# Fitting a two-helix minibinder to a YhcN/YlaJ lipoprotein

The binder covers a largely helical surface of a YhcN/YlaJ family sporulation lipoprotein from Bacillaceae. Exposed tyrosine and leucine side chains lie there among charged residues of both signs, and the 94-residue binder lays two helices across them.

Target sequence: MKTTNPTPISTGGNKSSDRVEDIKKDVSSLPELYDVAVIKGEKDTLVVYKVKHMQRFKMKTIEKNLNKKLEEEHPKENFTVSSDYKIFLEAVRLNEEMKSGKLSHSKAEKRLEEIVKMTEDMK

Starting binder: HRERREREEREEEERELRELRREKLRLLVQIDKLEDFMYKLYREWDKGGDDDDDDDDDDFLERAIDRGAKRLRRLWRILDEVIFRLKELEKRVR

Modelled complex:
Amino acid sequence: MKTTNPTPISTGGNKSSDRVEDIKKDVSSLPELYDVAVIKGEKDTLVVYKVKHMQRFKMKTIEKNLNKKLEEEHPKENFTVSSDYKIFLEAVRLNEEMKSGKLSHSKAEKRLEEIVKMTEDMK
Amino acid sequence: HRERREREEREEEERELRELRREKLRLLVQIDKLEDFMYKLYREWDKGGDDDDDDDDDDFLERAIDRGAKRLRRLWRILDEVIFRLKELEKRVR
């Protein structure tokens, strides 16, 4: 069972860094999860997580509780949450490219929007 | 007659319970192996980030990841069904 634990990151630079750390802490406080990726953009904040295999019977409840917690704790943020492994891999890839400094803020924002659309199309 | 029928029903439920427990374990192993395989494909795809020509290998890897994702979602759906049936039977059998 692979744990990546990517550092939360924002397309908006340093000014948003405290917010993404708080979001990651809130999500990681859920004992049912074992890996979490958080990427904050200007329009959407992507939260992608892995559920411990023994907790999978609660998948819909976990998602509902996470959305509720995030909306209550961070009401001005627009969250997209997912437990899909392909979306997790996409988030990790974007995170690594943003940390490398290879992506402009504009390109990072565009790719985040594409991942969010991918997530929404899976519903 | 009633006692025999009830004993036969319990024995069948216990047999189904054992079979579902084995299926659960097989599914968990398959899921773990598929996730590991997809992670390795993803890492190989990421390393091929040179801005060369359109490379058929990149398209192949992307399609392999997509096929793996579809299979993984199917395995999870089946696992959820097995787990649901297990919980129902465990209430009846103790």
């Amino acid at each position: 069972m692979k744990t990546t634990n990517p550092t939360p990151i924002s397309t908006g630079g340093n000014k948003s860094s405290d917010r993404v750390e708080d979001i990651k802490k809130d999500v990681s406080s859920l004992p049912e999860l074992y890996d979490v990726a958080v990427i904050k953009g200007e329009k959407d904040t992507l939260v992608v997580y892995k559920v411990k295999h023994m907790q999978r019977f609660k998948m819909k409840t976990i998602e509902k509780n996470l959305n509720k917690k995030l909306e209550e704790e961070h009401p001005k943020e627009n969250f997209t949450v997912s437990s899909d492994y392909k979306i997790f891999l996409e988030a990790v890839r974007l995170n690594e490219e943003m940390k490398s400094g290879k992506l402009s803020h504009s390109k990072a924002e565009k790719r985040l929007e594409e991942i969010v659309k991918m997530t929404e199309d899976m519903k | 007659h009633r006692e025999r029928r009830e004993r036969e029903e319990r024995e069948e439920e216990e047999r189904e319970l054992r079979e579902l427990r084995r299926e659960k374990l097989r599914l968990l192993v398959q899921i773990d192996k598929l996730e590991d395989f997809m992670y390795k494909l993803y890492r190989e795809w990421d390393k091929g980030g040179d801005d060369d020509d359109d490379d058929d290998d990149d398209d192949f890897l992307e399609r392999a990841i997509d096929r793996g994702a579809k299979r993984l979602r199917r395995l999870w759906r089946i696992l959820d069904e097995v787990i649901f049936r297990l919980k129902e039977l465990e209430k009846r059998v103790r």

The binder's first helix runs past target residues H53, Y85, L89 and R93, while its second meets R56, D84, Y85 and K86. All structures and outcomes here are model predictions, and experiments might show otherwise. Each variant carries one or more swaps and is compared with the parent, the best design up to that point.

## 1. Y39->F

Predicted binding after Y39->F remains comparable. Either ring at this first-helix position rests against target K2, so the hydroxyl appears dispensable. Binder R73 also picks up contact with target M122, without apparent benefit. The starting design remains the parent.

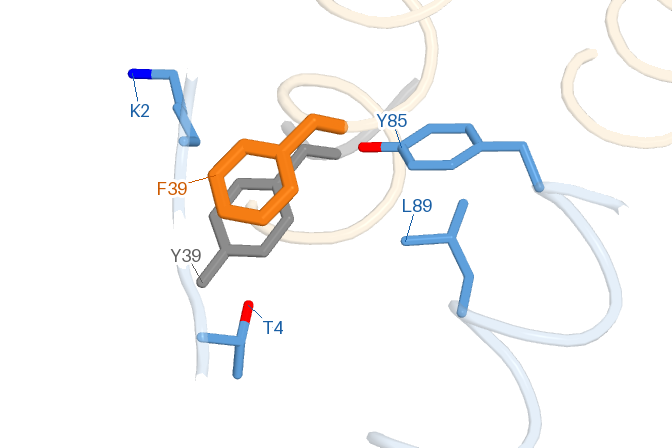
Y39->F near target K2, T4, Y85 and L89, with the old side chain in gray, the new one in orange and target residues in blue. The close-ups each come from a single predicted structure, whose polar contacts are dashed; the discussion ignores those that don't recur across predictions.

## 2. R73->Y

Swap in R73->Y and the design is predicted to be a much weaker binder. R73, on the second helix, forms a salt bridge with target D84. Tyrosine cannot supply that positive charge, a plausible reason why the variant has no reliable placement on the target. The arginine stays.

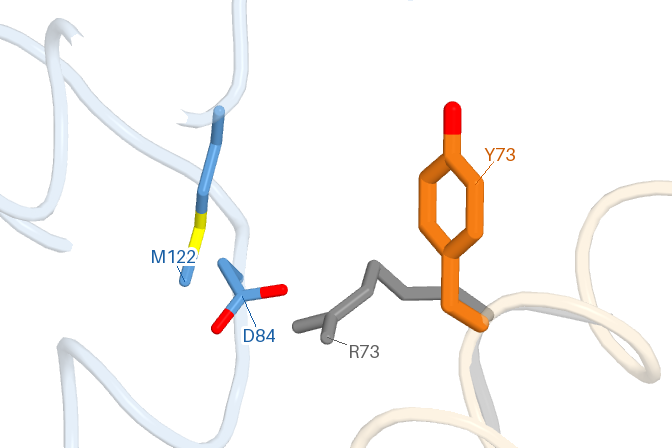
R73->Y, overlaid on the parent's pose, beside target D84 and M122.

## 3. W76->N

Against the target, the W76->N variant is predicted to perform on par with the parent. On the second helix, tryptophan's contact with target R56 gives way to a hydrogen bond from asparagine to the same residue. Binder I83 gains contact with target F57, while binder Y42 loses its hydrogen bond to the backbone of target R93. The large ring seems unnecessary, but the swap is not kept.

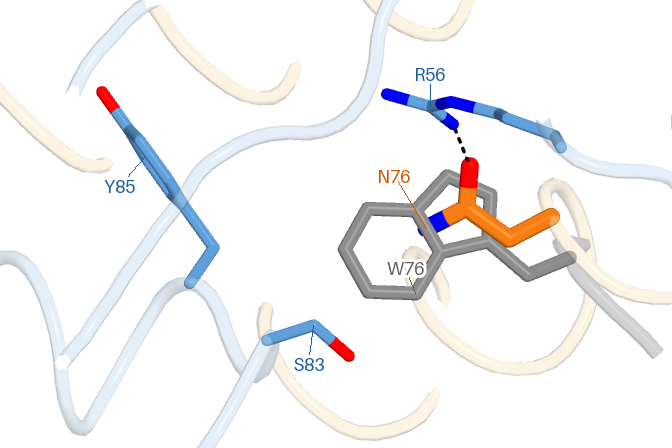
W76->N with target R56, S83 and Y85.

## 4. R43->Q

For R43->Q, the likely result is far worse binding. The variant cannot be placed with confidence, although R43, on the first helix, only grazes target E96 in the parent. So faint a contact does not explain the loss. The positive charge may matter near this acidic spot, and the parent keeps it.

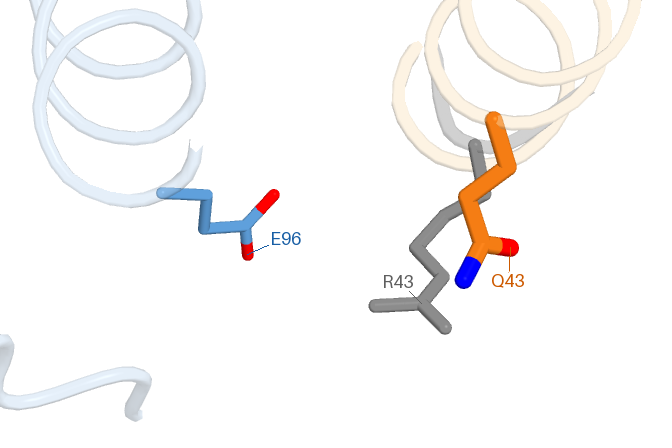
R43->Q near target E96.

## 5. W76->L

Given W76->L, the binder will likely bind the target better. Leucine keeps the contact with target R56, while binder R73 gains contact with target M122 and binder I83 with target F57. Each of these gains has already appeared in a neutral variant, so neither alone explains the improvement. Leucine may fit along the arginine's hydrocarbon stem more easily than tryptophan, and it favors a helix more than asparagine does. This variant becomes the parent.

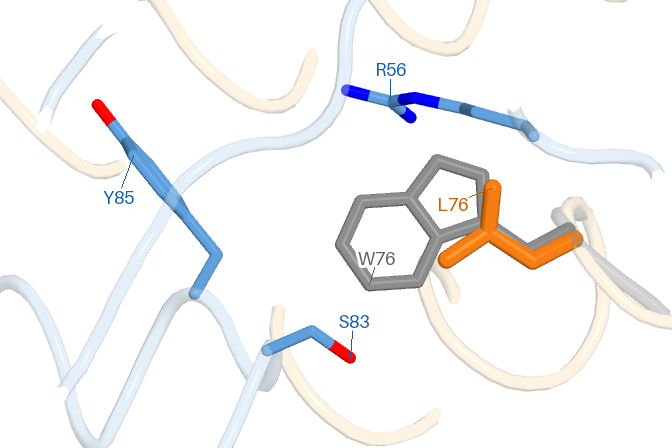
W76->L with target R56, S83 and Y85.

## 6. E35->Q

With E35->Q, predicted binding moves neither up nor down. In the current parent, first-helix E35 lies against target Y85, makes a backbone hydrogen bond with it and forms a salt bridge with target R56. Glutamine preserves both Y85 interactions but gives up the bridge.

Binder D80 pairs with target R56 instead, which may compensate, while the newly acquired contacts with target M122 and F57 disappear. The charge at position 35 looks replaceable, but the parent is unchanged.

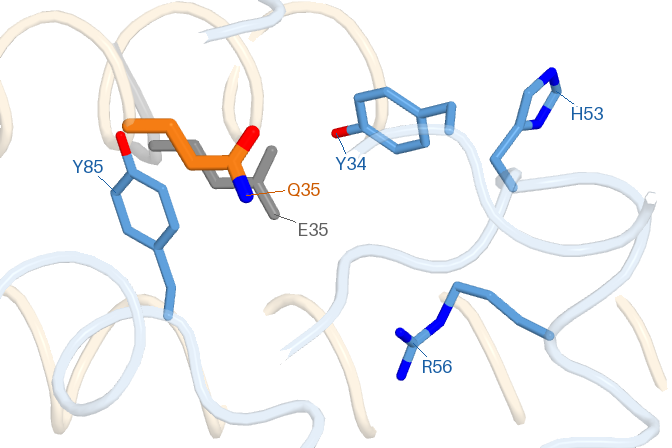
E35->Q among target Y34, H53, R56 and Y85.

## 7. M38->Y

Predicted binding deteriorates sharply after M38->Y. The first-helix methionine nestles against target Y85 and L89, where a flexible, nonpolar chain can adapt to both neighbors. A rigid ring with a polar tip probably fits poorly, and the variant finds no dependable pose. M38 is retained.

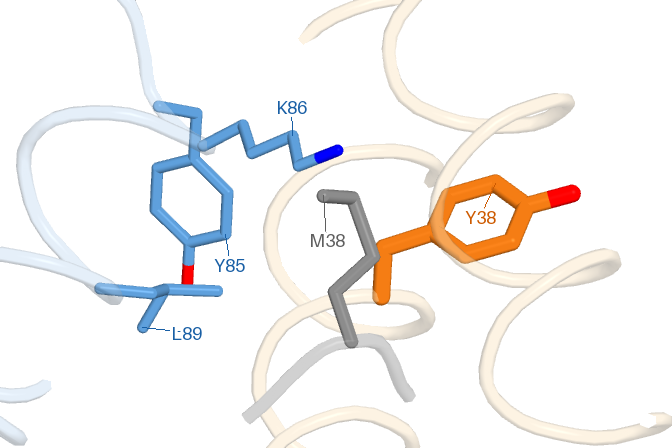
M38->Y facing target Y85, K86 and L89.

## 8. L28->F/Y39->I

Swapping in L28->F/Y39->I gives a far weaker binder in the prediction, with no trustworthy arrangement of the complex. In the parent's first helix, L28 touches target H53 and Y39 touches target K2. Phenylalanine may crowd the histidine, or the branched isoleucine may be a poor substitute for a ring. Neither swap is tested alone, so the loss cannot be assigned, and both are dropped.

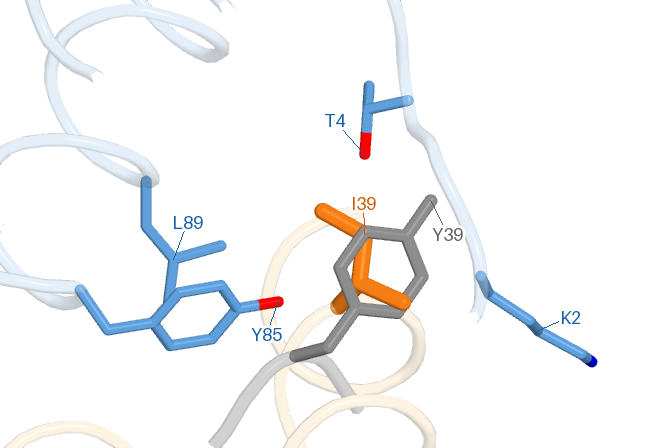
The Y39->I swap near target K2, T4, Y85 and L89.

## 9. A69->G

The A69->G variant is expected to perform worse than the parent. The alanine's methyl group, on the second helix, sits against target K86, whereas glycine makes no lasting contact. Binder I65 also loses touch with target K86, and binder E35 loses its backbone hydrogen bond with target Y85.

A new hydrogen bond from binder Y42 to target E96 does not make up the difference. Glycine probably both leaves a gap and loosens the helix, and alanine stays.

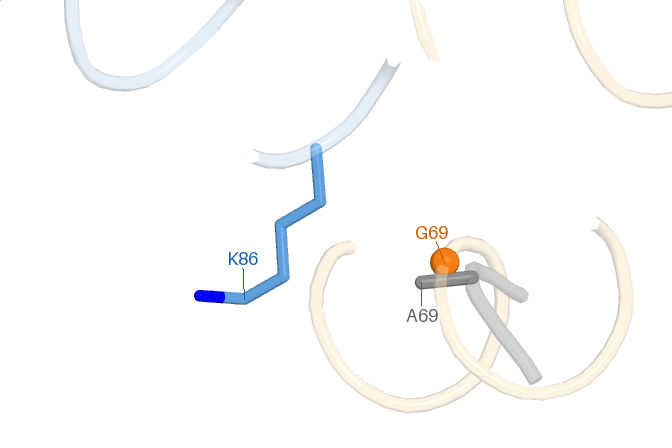
A69->G beside target K86.

## 10. I83->L

For I83->L, the prediction is better binding. Toward the end of the second helix, isoleucine leans on target F57, whereas leucine only brushes target H53, M54 and R56. Binder K87 takes over the F57 contact, and the salt bridge to target R56 passes from binder E35 to binder D80.

Leucine's own contacts are too light to explain the gain. Because it branches farther from the backbone, it may let the helix settle more comfortably. This variant is the new parent.

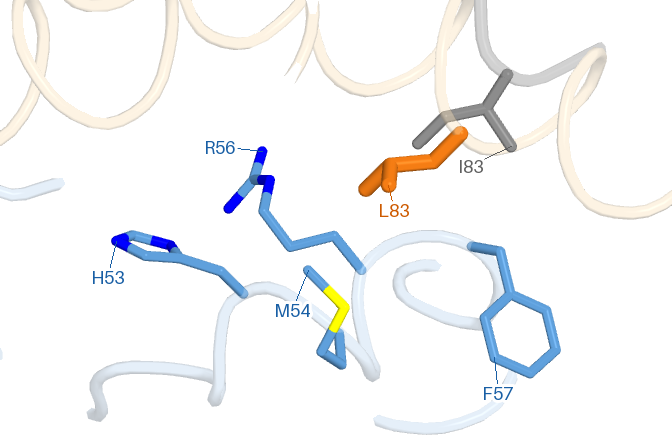
I83->L near target H53, M54, R56 and F57.

## 11. R43->Y

If the binder is given R43->Y, it will likely bind far worse. In this parent, R43 forms a salt bridge with target E96, and with tyrosine there the binding pose becomes uncertain. Glutamine and tyrosine differ greatly in shape, yet both fare badly, which points to the missing positive charge as the common cause. R43 remains.

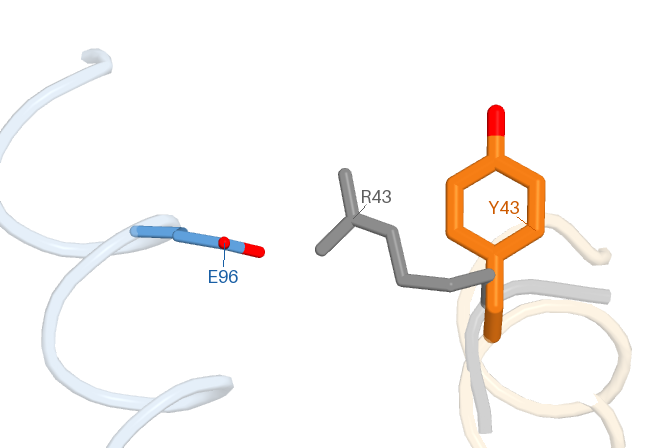
R43->Y near target E96.

## 12. D66->W

D66->W sends predicted binding steeply downward. The second-helix aspartate forms a salt bridge with target K86, the lysine that binder I65 and A69 also touch. Tryptophan removes the charge and adds considerable bulk, and either change could explain why no convincing complex emerges. The swap is discarded.

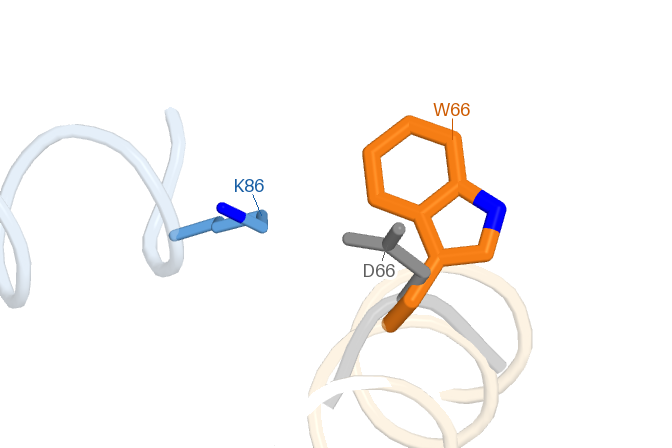
D66->W beside target K86.

## 13. R73->I

Computed binding deteriorates greatly after R73->I, and the variant has no well-defined pose. Binder R73 now both pairs with target D84 and lies against target M122. Isoleucine offers a nonpolar surface but lacks arginine's reach and charge. Together with the tyrosine result, this suggests that the salt bridge matters, and R73 is kept.

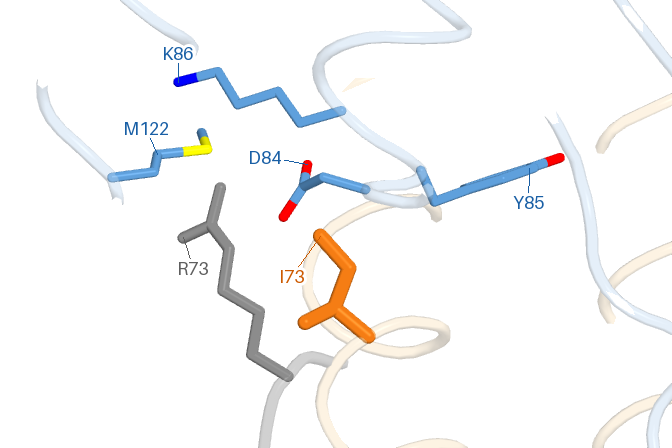
R73->I among target D84, Y85, K86 and M122.

## 14. A69->E

Swap in A69->E and the modelled binder ends up much weaker. A glutamate might seem a natural partner for target K86, but the variant cannot be positioned reliably. Alanine already touches that lysine, so there is probably too little room for a longer, charged side chain. The parent stands.

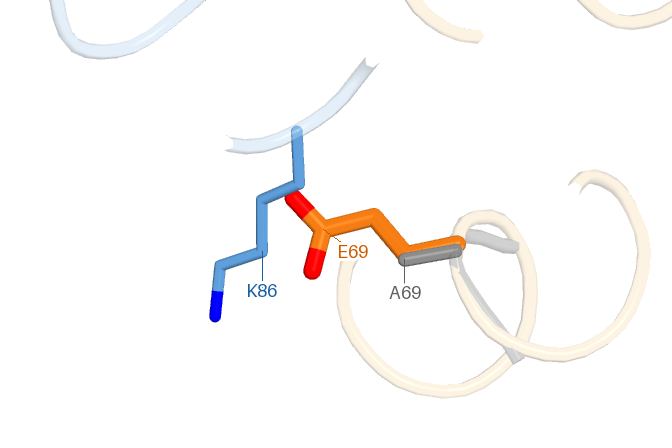
A69->E, overlaid on the parent's pose, beside target K86.

## 15. A69->N

Against the target, the A69->N variant is predicted to perform far worse than the parent. Asparagine is uncharged and shorter than glutamate, yet replacing the methyl group next to target K86 again leaves the pose unresolved. With glycine also unfavorable, this position seems to need a small nonpolar side chain that supports the helix. A69 stays.

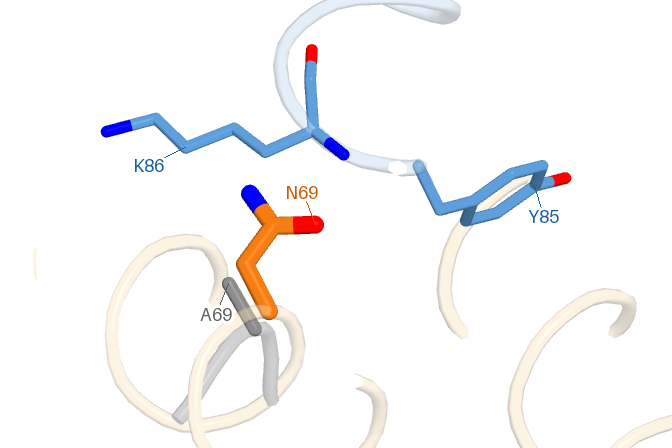
A69->N, overlaid on the parent's pose, near target Y85 and K86.

## 16. Y42->N

The likely result of Y42->N is better binding. The first-helix tyrosine lies across target L89 and R93. Asparagine gives up R93 but keeps touching L89 and hydrogen-bonds to its backbone, and binder Y39 now reaches that leucine too.

Binder D46 no longer sits close to the like-charged target E96, although binder K24 and K87 lose their contacts with target M54 and F57, respectively. The smaller side chain may allow a closer fit with less repulsion. This variant becomes the parent.

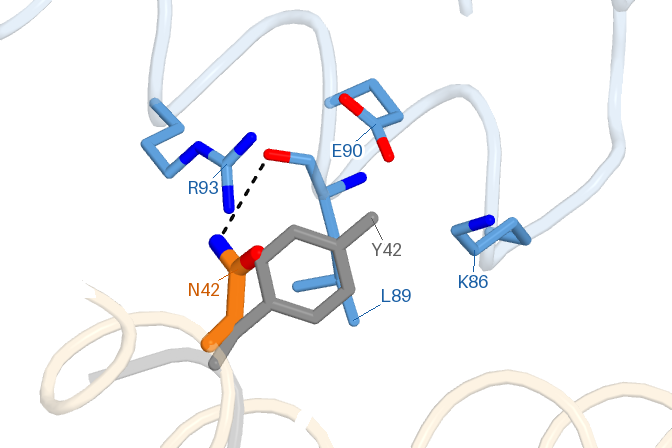
Y42->N with target K86, L89, E90 and R93.

## 17. W45->H/D46->I

Given W45->H/D46->I, the binder will likely bind the target better. Both positions lie on the first helix. Histidine maintains tryptophan's contact with target R93, while isoleucine settles against target R93 and E96, where aspartate had no stable partner. Binder D50 gains a salt bridge with target K102, and binder Y39 loses contact with target L89.

Replacing an acid near a glutamate with a nonpolar group is chemically sensible, but the credit belongs to the pair, since neither swap is tested alone. Both enter the parent.

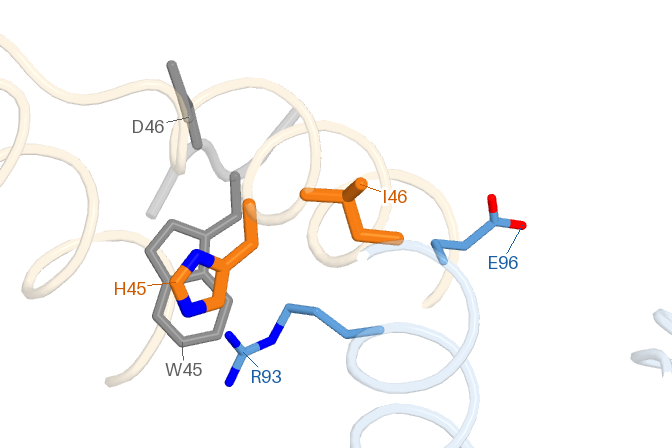
W45->H/D46->I at target R93 and E96, with the parent overlaid on the new pose.

## 18. K24->Q/E35->D

With K24->Q/E35->D, predicted binding moves downward. In this parent's first helix, K24 rests on target M54, which glutamine scarcely reaches. Aspartate at position 35 still touches target Y85 and gains a salt bridge with target K50, but the backbone hydrogen bond with Y85 is lost.

Binder M38 also loses contact with target Y85, while binder L76 gains it. A disturbed fit around that tyrosine is one possible cause, though the two swaps cannot be separated. Neither is kept.

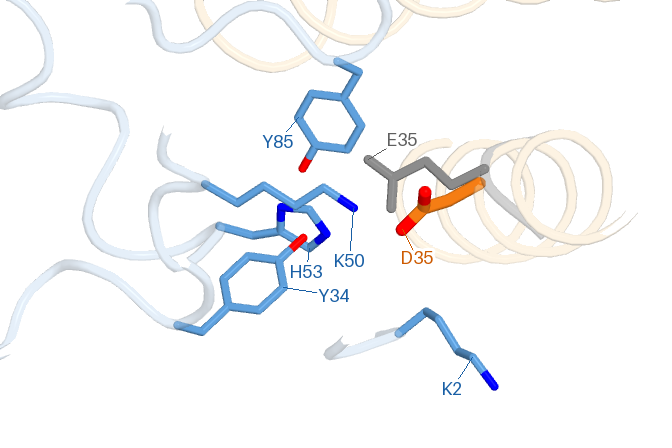
The E35->D swap among target K2, Y34, K50, H53 and Y85.

## What this target wants from a binder

The best design is the variant from trial 17, which carries Y42->N/W45->H/D46->I/W76->L/I83->L. Its interface is modelled with confidence, and it is predicted to bind far better than the starting design.

Final binder: HRERREREEREEEERELRELRREKLRLLVQIDKLEDFMYKLNREHIKGGDDDDDDDDDDFLERAIDRGAKRLRRLLRILDEVLFRLKELEKRVR

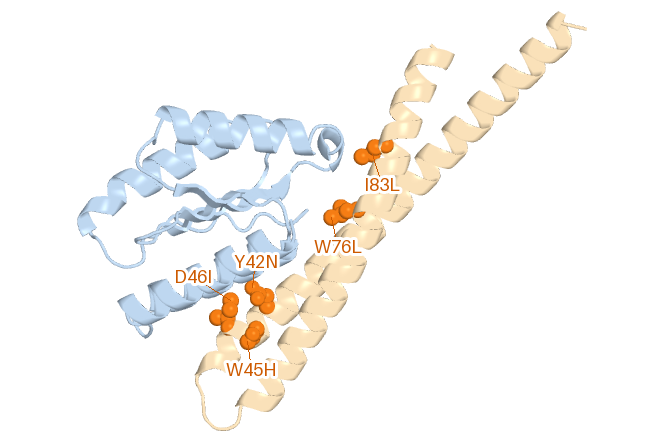
The final complex, with the target in pale blue, the binder in pale orange and the side chains that differ from the start as orange spheres.

The predictions favor a close fit around target Y85, K86 and L89. On the binder, that means flexible, nonpolar M38, small A69 flanked by I65 and L72, and compact, hydrogen-bonding N42. Binder position 35 accepts glutamate or glutamine, both of which keep the backbone hydrogen bond with target Y85, and position 39 accepts tyrosine or phenylalanine.

Around this center, they favor keeping three charge pairs: binder R43 with target E96, binder D66 with target K86, and binder R73 with target D84. At the edges they favor leucines at binder positions 76 and 83, against target R56 and M54, and the H45 and I46 pair against target R93. The bridges from binder D50 to target K102 and from binder D80 to target R56 accompany these changes but are not tested directly.

The predictions argue against neutral replacements in the three charge pairs, a bulky ring at binder position 38, and glycine or larger polar residues at position 69. No swap toward a larger side chain improves predicted binding on its own, whereas trimming the aromatics at positions 42 and 76 to suitable smaller residues does.